# Substitutions in a minibinder against a Bet v I/Major latex protein

The target was a Bet v I/Major latex protein domain-containing protein from Caryophyllales.

Target sequence: MAKLQRVEGEIELKCQADKYFDVWAQKIYTVKKMCPDKVQKIVLNEGDWNKVGGVVDVCYAINKVGENASLKARMNEIDEKAMSIRYSYHDGFVMEKYYKSFTSKVQAIPKGKGCTVKWSFEYEKIQEEAPDANVYVDFMLDMSKDMDAHLCAA

Starting binder sequence: GLDDIPSGPGSLYPPAEQVVIRRQYDDYHNALADRQSDVRDRLKAAKGAGDRAAVARLSAERARLDREQDRVIAAMLVFDAN

This is the structural model for those sequences.
Amino acid sequence: MAKLQRVEGEIELKCQADKYFDVWAQKIYTVKKMCPDKVQKIVLNEGDWNKVGGVVDVCYAINKVGENASLKARMNEIDEKAMSIRYSYHDGFVMEKYYKSFTSKVQAIPKGKGCTVKWSFEYEKIQEEAPDANVYVDFMLDMSKDMDAHLCAA
Amino acid sequence: GLDDIPSGPGSLYPPAEQVVIRRQYDDYHNALADRQSDVRDRLKAAKGAGDRAAVARLSAERARLDREQDRVIAAMLVFDAN
């Protein structure tokens, strides 16, 4: 029986929760401009940018001088009251070599004038030697820090 | 080009026209992103080869494409505003 694994992390941001959430929920095409070193390409493949079922193609770079990677991200669920979104990931190097299933959840939680942002990933490894997804949590938290700088300056 | 796409909030247009206009923005944005990806790859190769003339030319094109991306993203944000 395949083992479903989970990793998570959080970061406190200075921007308002709804501003952070709105980027993922409505305006994901702006992420490349906020995080140009991390997101190299983001294009709409299917559906809409802001509706469940929408699929984007993403090219990203986790390491400073790493191999470019790509995958498809589908928005599976959106909860506007909780300010959370669930994604599933498809195609690309990671799904070919590491994971037969790979999903994430983001949630923005108001805290004082700012927010706490939580990212989690759930995955089933193709084989036990595949890496845990901690690097992807760290990547999303680093992206969130870049986004915070832009959202606070706006 | 971008100037050929109807501008302003999407709510100014009938729903059927909104679908067509959104497709025009999405297609333009996607084509621009593909061109940016191509220039990025060619710039990396030119730097590796030490081709200073190509680096200068490709860097200028990257800057031009970045400005165009700002324009198209701004227009998309206006279109998506309620």

All structures and effects on binding described here were predicted by computation, not measured.

## Step 1: D27R and I73V

With D27R and I73V in place, the binder was predicted to hold the target far more tightly, and this variant became the current lead. In binder helix 2, I73 had rested against target K33, whereas the smaller valine met target Y29. Position 27, in helix 1, had no lasting contact before or after, and binder Q36 gained a hydrogen bond to target K32. Valine may have fitted better beside the aromatic ring, but neither substitution was tested alone.

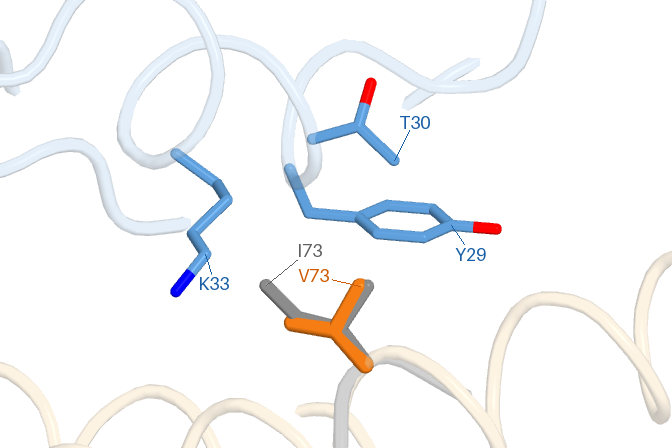
I73V beside target Y29, T30 and K33, with the old side chain gray, the new one orange and target residues blue. Each close-up shows one of several predicted models, with close polar atoms joined by dashes; only those that persist from model to model count as bonds in the text.

## Step 2: R23A and D70N

In predicted binding, the R23A and D70N variant was severely impaired. Binder R23 had formed a salt bridge with target D48, and binder D70 another with target K33. With both charges removed, the binder could not be placed reliably, suggesting that at least one of these pairs mattered.

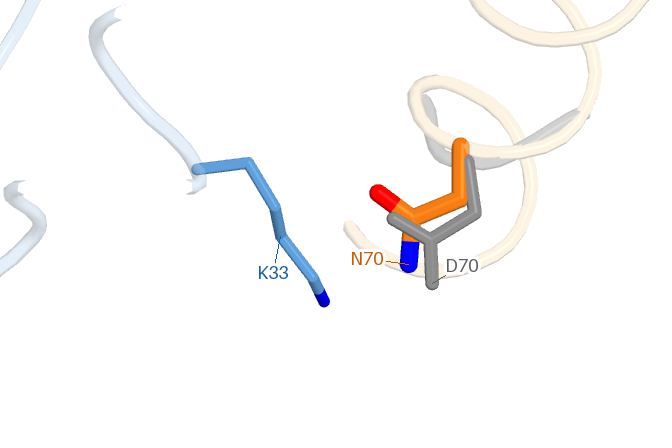
D70N near target K33, with the variant overlaid on the earlier design's pose.

## Step 3: D26N, H29R, R42Q and Q69F

According to the model, D26N, H29R, R42Q and Q69F together greatly decreased binding. Binder D26 had touched target L44 and hydrogen-bonded to target W49, against which binder H29 also lay. Binder Q69 had only grazed target K32, and R42 had no regular partner. The variant's placement was uncertain, though a long, charged arginine may have been a poor neighbor for the tryptophan.

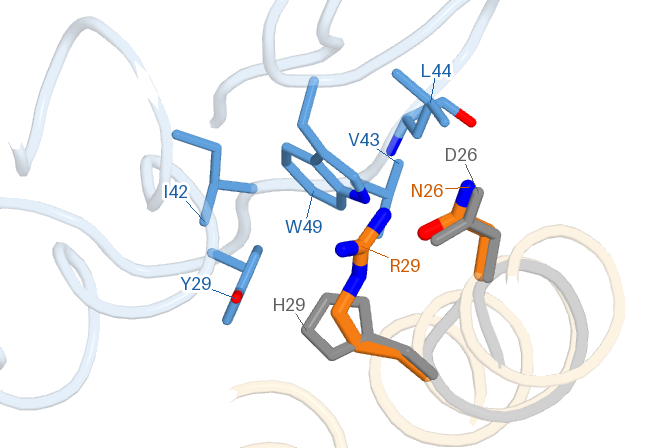
H29R and D26N superimposed on the earlier pose, near target Y29, L44 and W49.

## Step 4: H29N, A33D, Q69S and D70G

Under H29N, A33D, Q69S and D70G, predicted affinity fell sharply. The set removed the binder's ring against target W49 and its salt bridge to target K33. It also put a charge at binder position 33, where alanine had brushed target K41 and V43, and shortened Q69 near target K32. No dependable complex emerged to separate these effects.

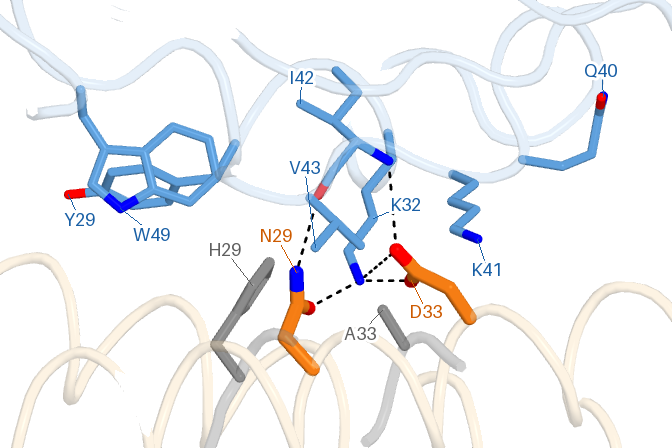
A33D and H29N among target Y29, K41, V43 and W49.

## Step 5: N30V and R40S

N30V with R40S was notable for a large loss of predicted binding. Binder N30 had lain against target V43 and hydrogen-bonded to the backbone of target L44, while binder R40 had bonded to the backbone of target Q40. The variant found no clear binding position. A valine side chain cannot form hydrogen bonds and serine has far less reach than arginine, so either could have contributed.

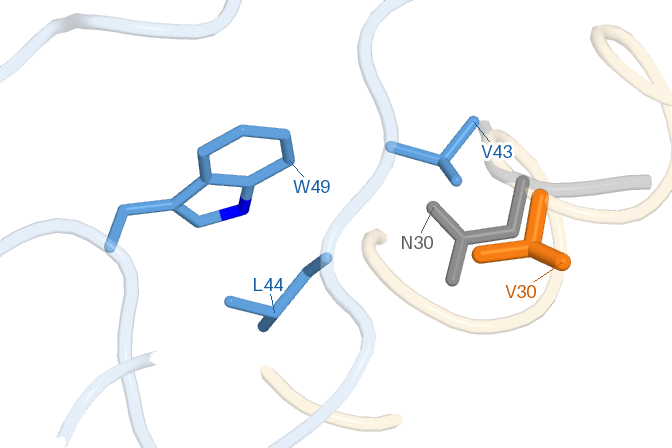
N30V overlaid on the earlier pose, beside target V43, L44 and W49.

## Step 6: D26N and H29F

As a variant of the current lead, D26N with H29F was predicted to bind about equally well, and it was not carried forward. Binder N26 kept the contact with target L44 and the hydrogen bond to target W49. Binder F29 lay against target Y29 as well as W49, while binder Q36 lost its bond to target K32. Apparently the charge at position 26 was dispensable in this pairing, and another flat ring could serve at 29.

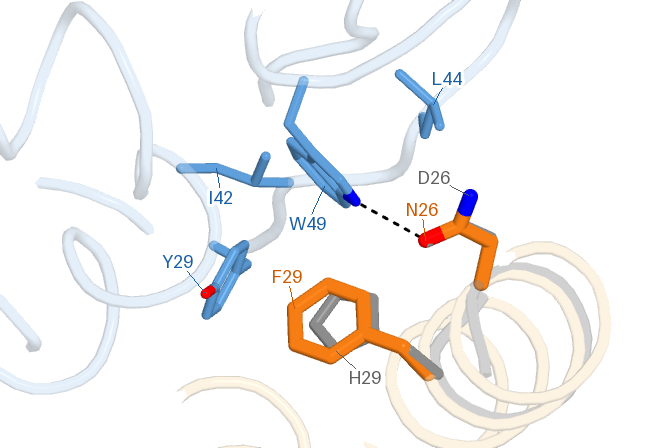
H29F and D26N with target Y29, I42, L44 and W49.

## Step 7: R23P, D26S, R40H and D80K

Once R23P, D26S, R40H and D80K were introduced, the binder was expected to bind far more loosely. The original residues had made polar contacts with target D48, W49, the Q40 backbone and Y29, respectively. Proline can also disrupt a helix, and D80K reversed a charge. Without a trustworthy arrangement for the variant, no single cause could be identified.

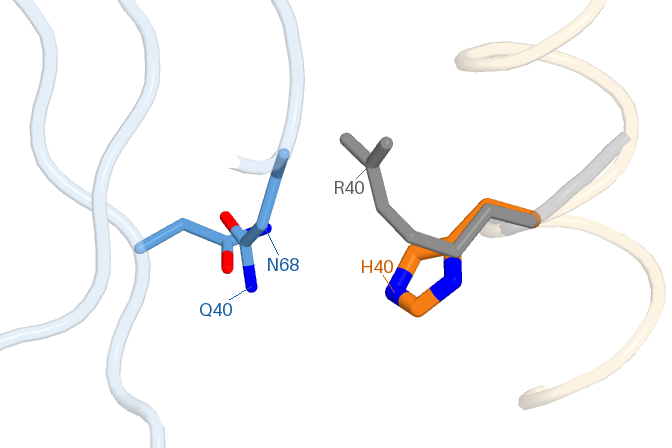
R40H near target Q40 and N68, superimposed on the earlier pose.

## Step 8: S37W

In modelled binding, the S37W variant was improved, and it became the current lead. The serine in binder helix 1 had scarcely reached target K41, whereas tryptophan spread across target Q40, K41 and C59. Binder R40 lost its hydrogen bond to the target Q40 backbone, but the surface covered by the broad indole ring probably outweighed that loss.

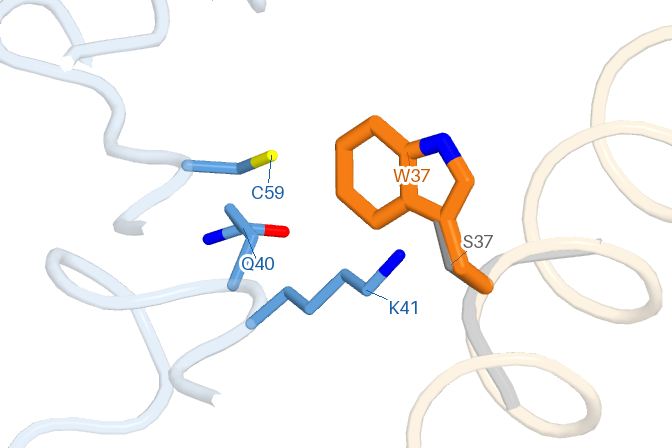
S37W beside target Q40, K41 and C59.

## Step 9: N30I and A33W

The model indicated that N30I with A33W strongly decreased binding. Isoleucine could not reproduce the hydrogen bond from binder N30 to the target L44 backbone. Tryptophan may also have been too bulky where binder A33 had lightly touched target K41 and V43. Both explanations were tentative, because the variant had no reliable docking position.

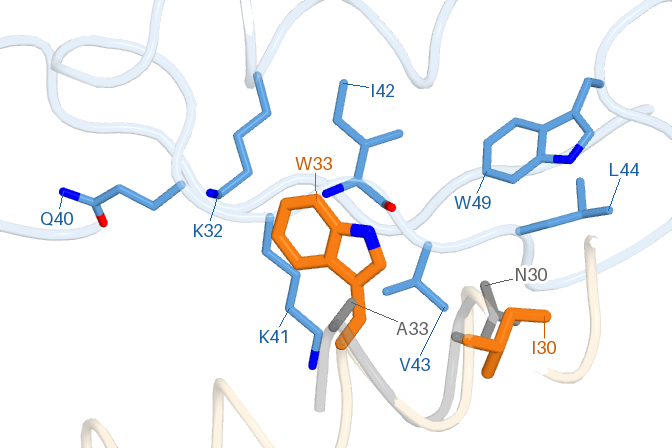
A33W and N30I among target K41, V43, L44 and W49.

## Step 10: Q36Y and W37H

Under Q36Y and W37H, computed affinity dropped steeply. Binder Y36 made fuller contact with target K32 than glutamine had, and binder M76 gained contact with target W49. However, binder H37 touched only target K41, giving up Q40 and C59. The smaller ring was a plausible cause, consistent with step 8, although the tyrosine may also have carried a cost.

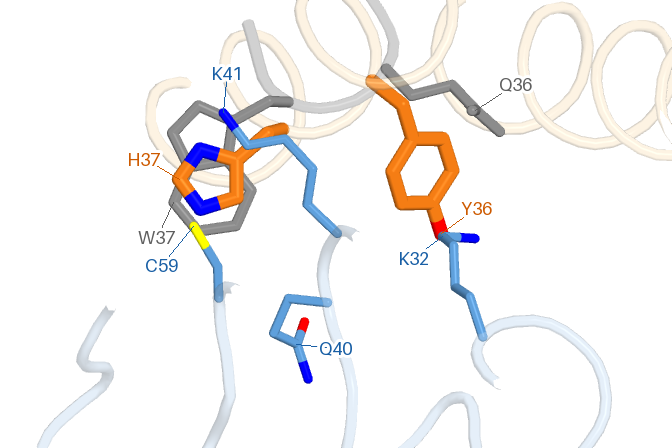
W37H and Q36Y with target K32, Q40, K41 and C59.

## Step 11: V73L

V73L was of interest because this conservative substitution weakened predicted binding. Leucine kept valine's contact with target Y29 and also reached target K33, while binder R40 gained a hydrogen bond to the target G66 backbone. These added contacts did not explain the decline. Together with step 1, the result suggested that the site suited a compact side chain.

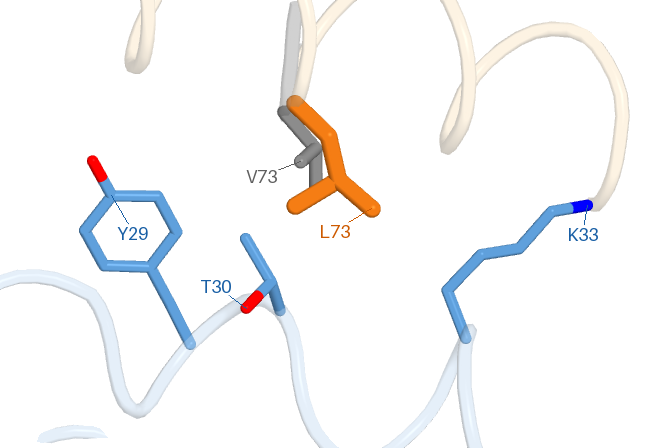
V73L beside target Y29, T30 and K33.

## Step 12: D26F

Compared with the current lead, D26F was predicted to be a much weaker binder. Phenylalanine lay against target L44, D48 and W49 but could not make aspartate's hydrogen bond to W49. In helix 2, binder V73 and L77 both lost contact with target Y29. The bulky ring may therefore have both removed a polar anchor and shifted the binder.

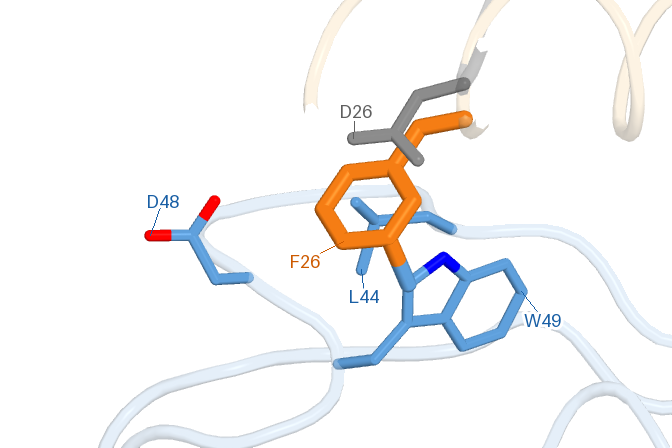
D26F beside target L44, D48 and W49.

## Step 13: N30M, Q36E, W37T and K44H

With N30M, Q36E, W37T and K44H, the binder was predicted to bind far more loosely, and its position on the target was unresolved. Binder Q36 had only skimmed target K32, and binder K44 had no stable contact. The likelier costs were losing the N30 hydrogen bond to the target L44 backbone and the W37 ring over target Q40, K41 and C59.

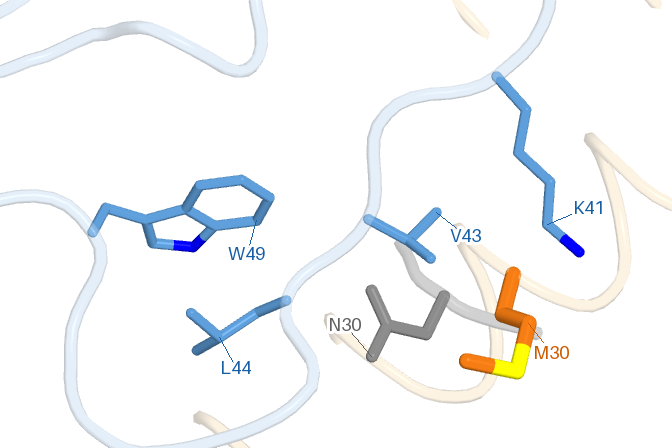
N30M with target K41, V43, L44 and W49.

## Step 14: H29R and W37F

In computed binding, the H29R and W37F variant was heavily impaired, and no convincing complex was found. Binder H29 had rested on target W49, and binder W37 had covered target Q40, K41 and C59. Arginine at 29 had also featured in the loss at step 3, but the smaller ring at 37 could equally have been responsible.

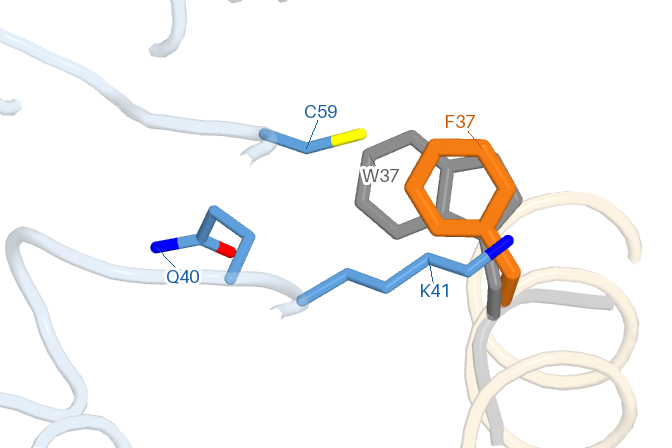
W37F overlaid on the earlier pose, near target Q40, K41 and C59.

## Step 15: D26K and R40M

According to the prediction, D26K with R40M greatly reduced binding. Binder K26 still touched target L44 but lacked the hydrogen bond to target W49. Binder position 40 exchanged a hydrogen bond to target N68 for packing against target Q40, and binder M76 gained contact with W49. As in step 12, the missing bond to W49 was a reasonable suspect, though it was not isolated here.

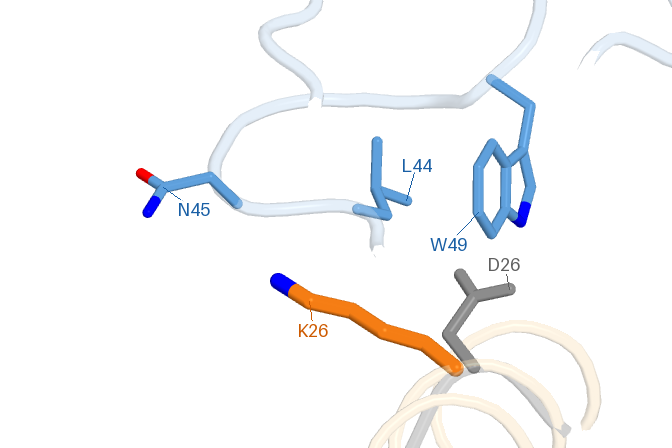
D26K beside target L44, N45 and W49.

## Step 16: D34N, R40L, K44Q and Q69F

Under D34N, R40L, K44Q and Q69F, predicted affinity went up, and all four entered the current lead. Binder F69 settled against target K32, where glutamine had made no lasting contact. At binder position 34, a hydrogen bond to target K41 replaced the salt bridge. R40L gave up the bond to target N68, and binder position 44 still had no regular partner. A ring against the hydrocarbon stem of K32 could explain the gain, but the result belonged to the whole set.

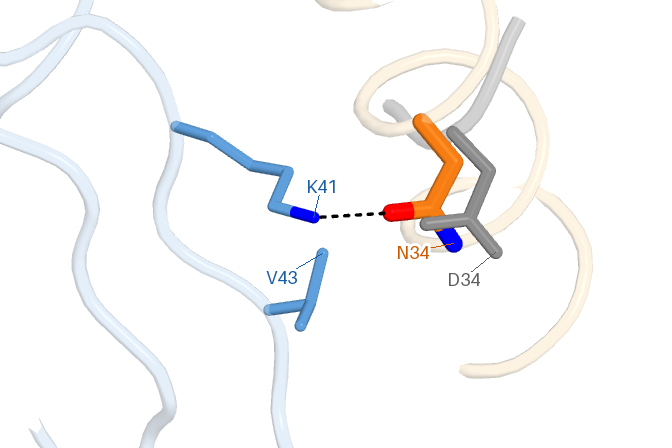
D34N beside target K41 and V43.

## Step 17: H29I and W37Q

H29I with W37Q was worth noting for a steep decline in modelled binding. Binder H29 had lain against target Y29 and W49, and binder W37 against target Q40, K41 and C59. With both rings gone, the binder could not be positioned with any certainty, suggesting that at least one of these patches needed a flat side chain.

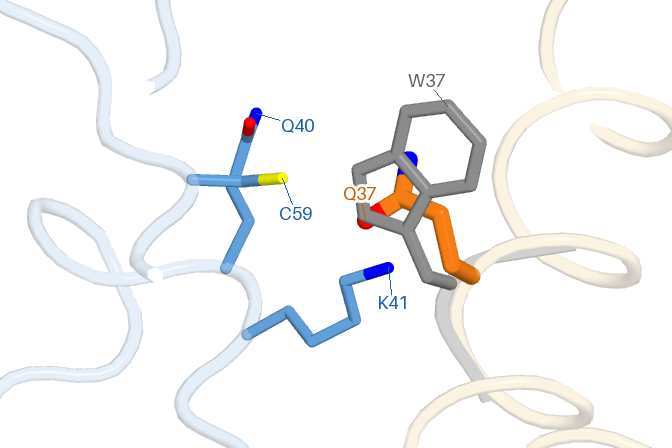
W37Q superimposed on the earlier pose, near target Q40, K41 and C59.

## Step 18: N34E

As a variant of the current lead, N34E was predicted to be about as effective a binder, and it was not kept. Glutamate lay along target K41 and formed a salt bridge in place of asparagine's hydrogen bond. The charge brought no clear benefit, perhaps because the cost of shedding water offset the attraction.

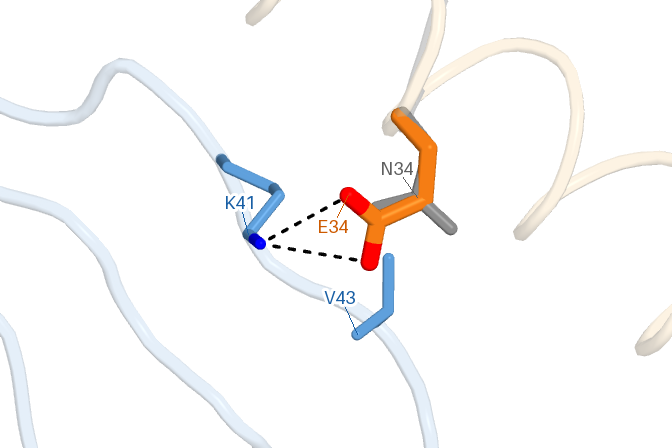
N34E beside target K41 and V43.

## Combined substitutions: D27R, D34N, S37W, R40L, K44Q, Q69F and I73V

The best design overall came from step 16 and included the substitutions from steps 1 and 8. It was predicted to bind far better than the starting design, and its interface was modelled with confidence.

Final binder sequence: GLDDIPSGPGSLYPPAEQVVIRRQYDRYHNALANRQWDVLDRLQAAKGAGDRAAVARLSAERARLDREFDRVVAAMLVFDAN

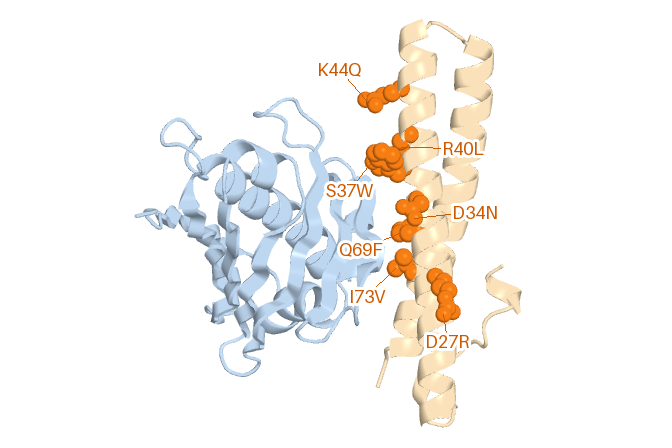
The whole final complex, with the target pale blue, the binder pale orange and side chains that differ from the start as orange spheres.

On binder helix 1, the predictions favored tryptophan at 37 over target Q40, K41 and C59, the only gain traced to a single substitution. They also favored a short hydrogen-bonding residue at 26 (aspartate or asparagine) for target W49, and a ring at 29 (histidine or phenylalanine) for target Y29 and W49. Asparagine at 30 appeared important for bonding to the target L44 backbone, though it was never changed alone. At 34, either an amide or an acid suited target K41.

On helix 2, the favored design placed compact V73 against target Y29, alongside binder M76, L77 and a hydrogen bond from D80, with binder F69 against target K32. It also retained the salt bridges from binder D70 to target K33 and, on helix 1, from R23 to target D48.

The predictions argued directly against phenylalanine at binder position 26 and leucine at 73. From combined substitutions only, they also disfavored lysine at 26, non-aromatic residues at 29, hydrophobic residues at 30, bulk or negative charge at 33, smaller replacements for W37, and removal of the charges at 23 and 70.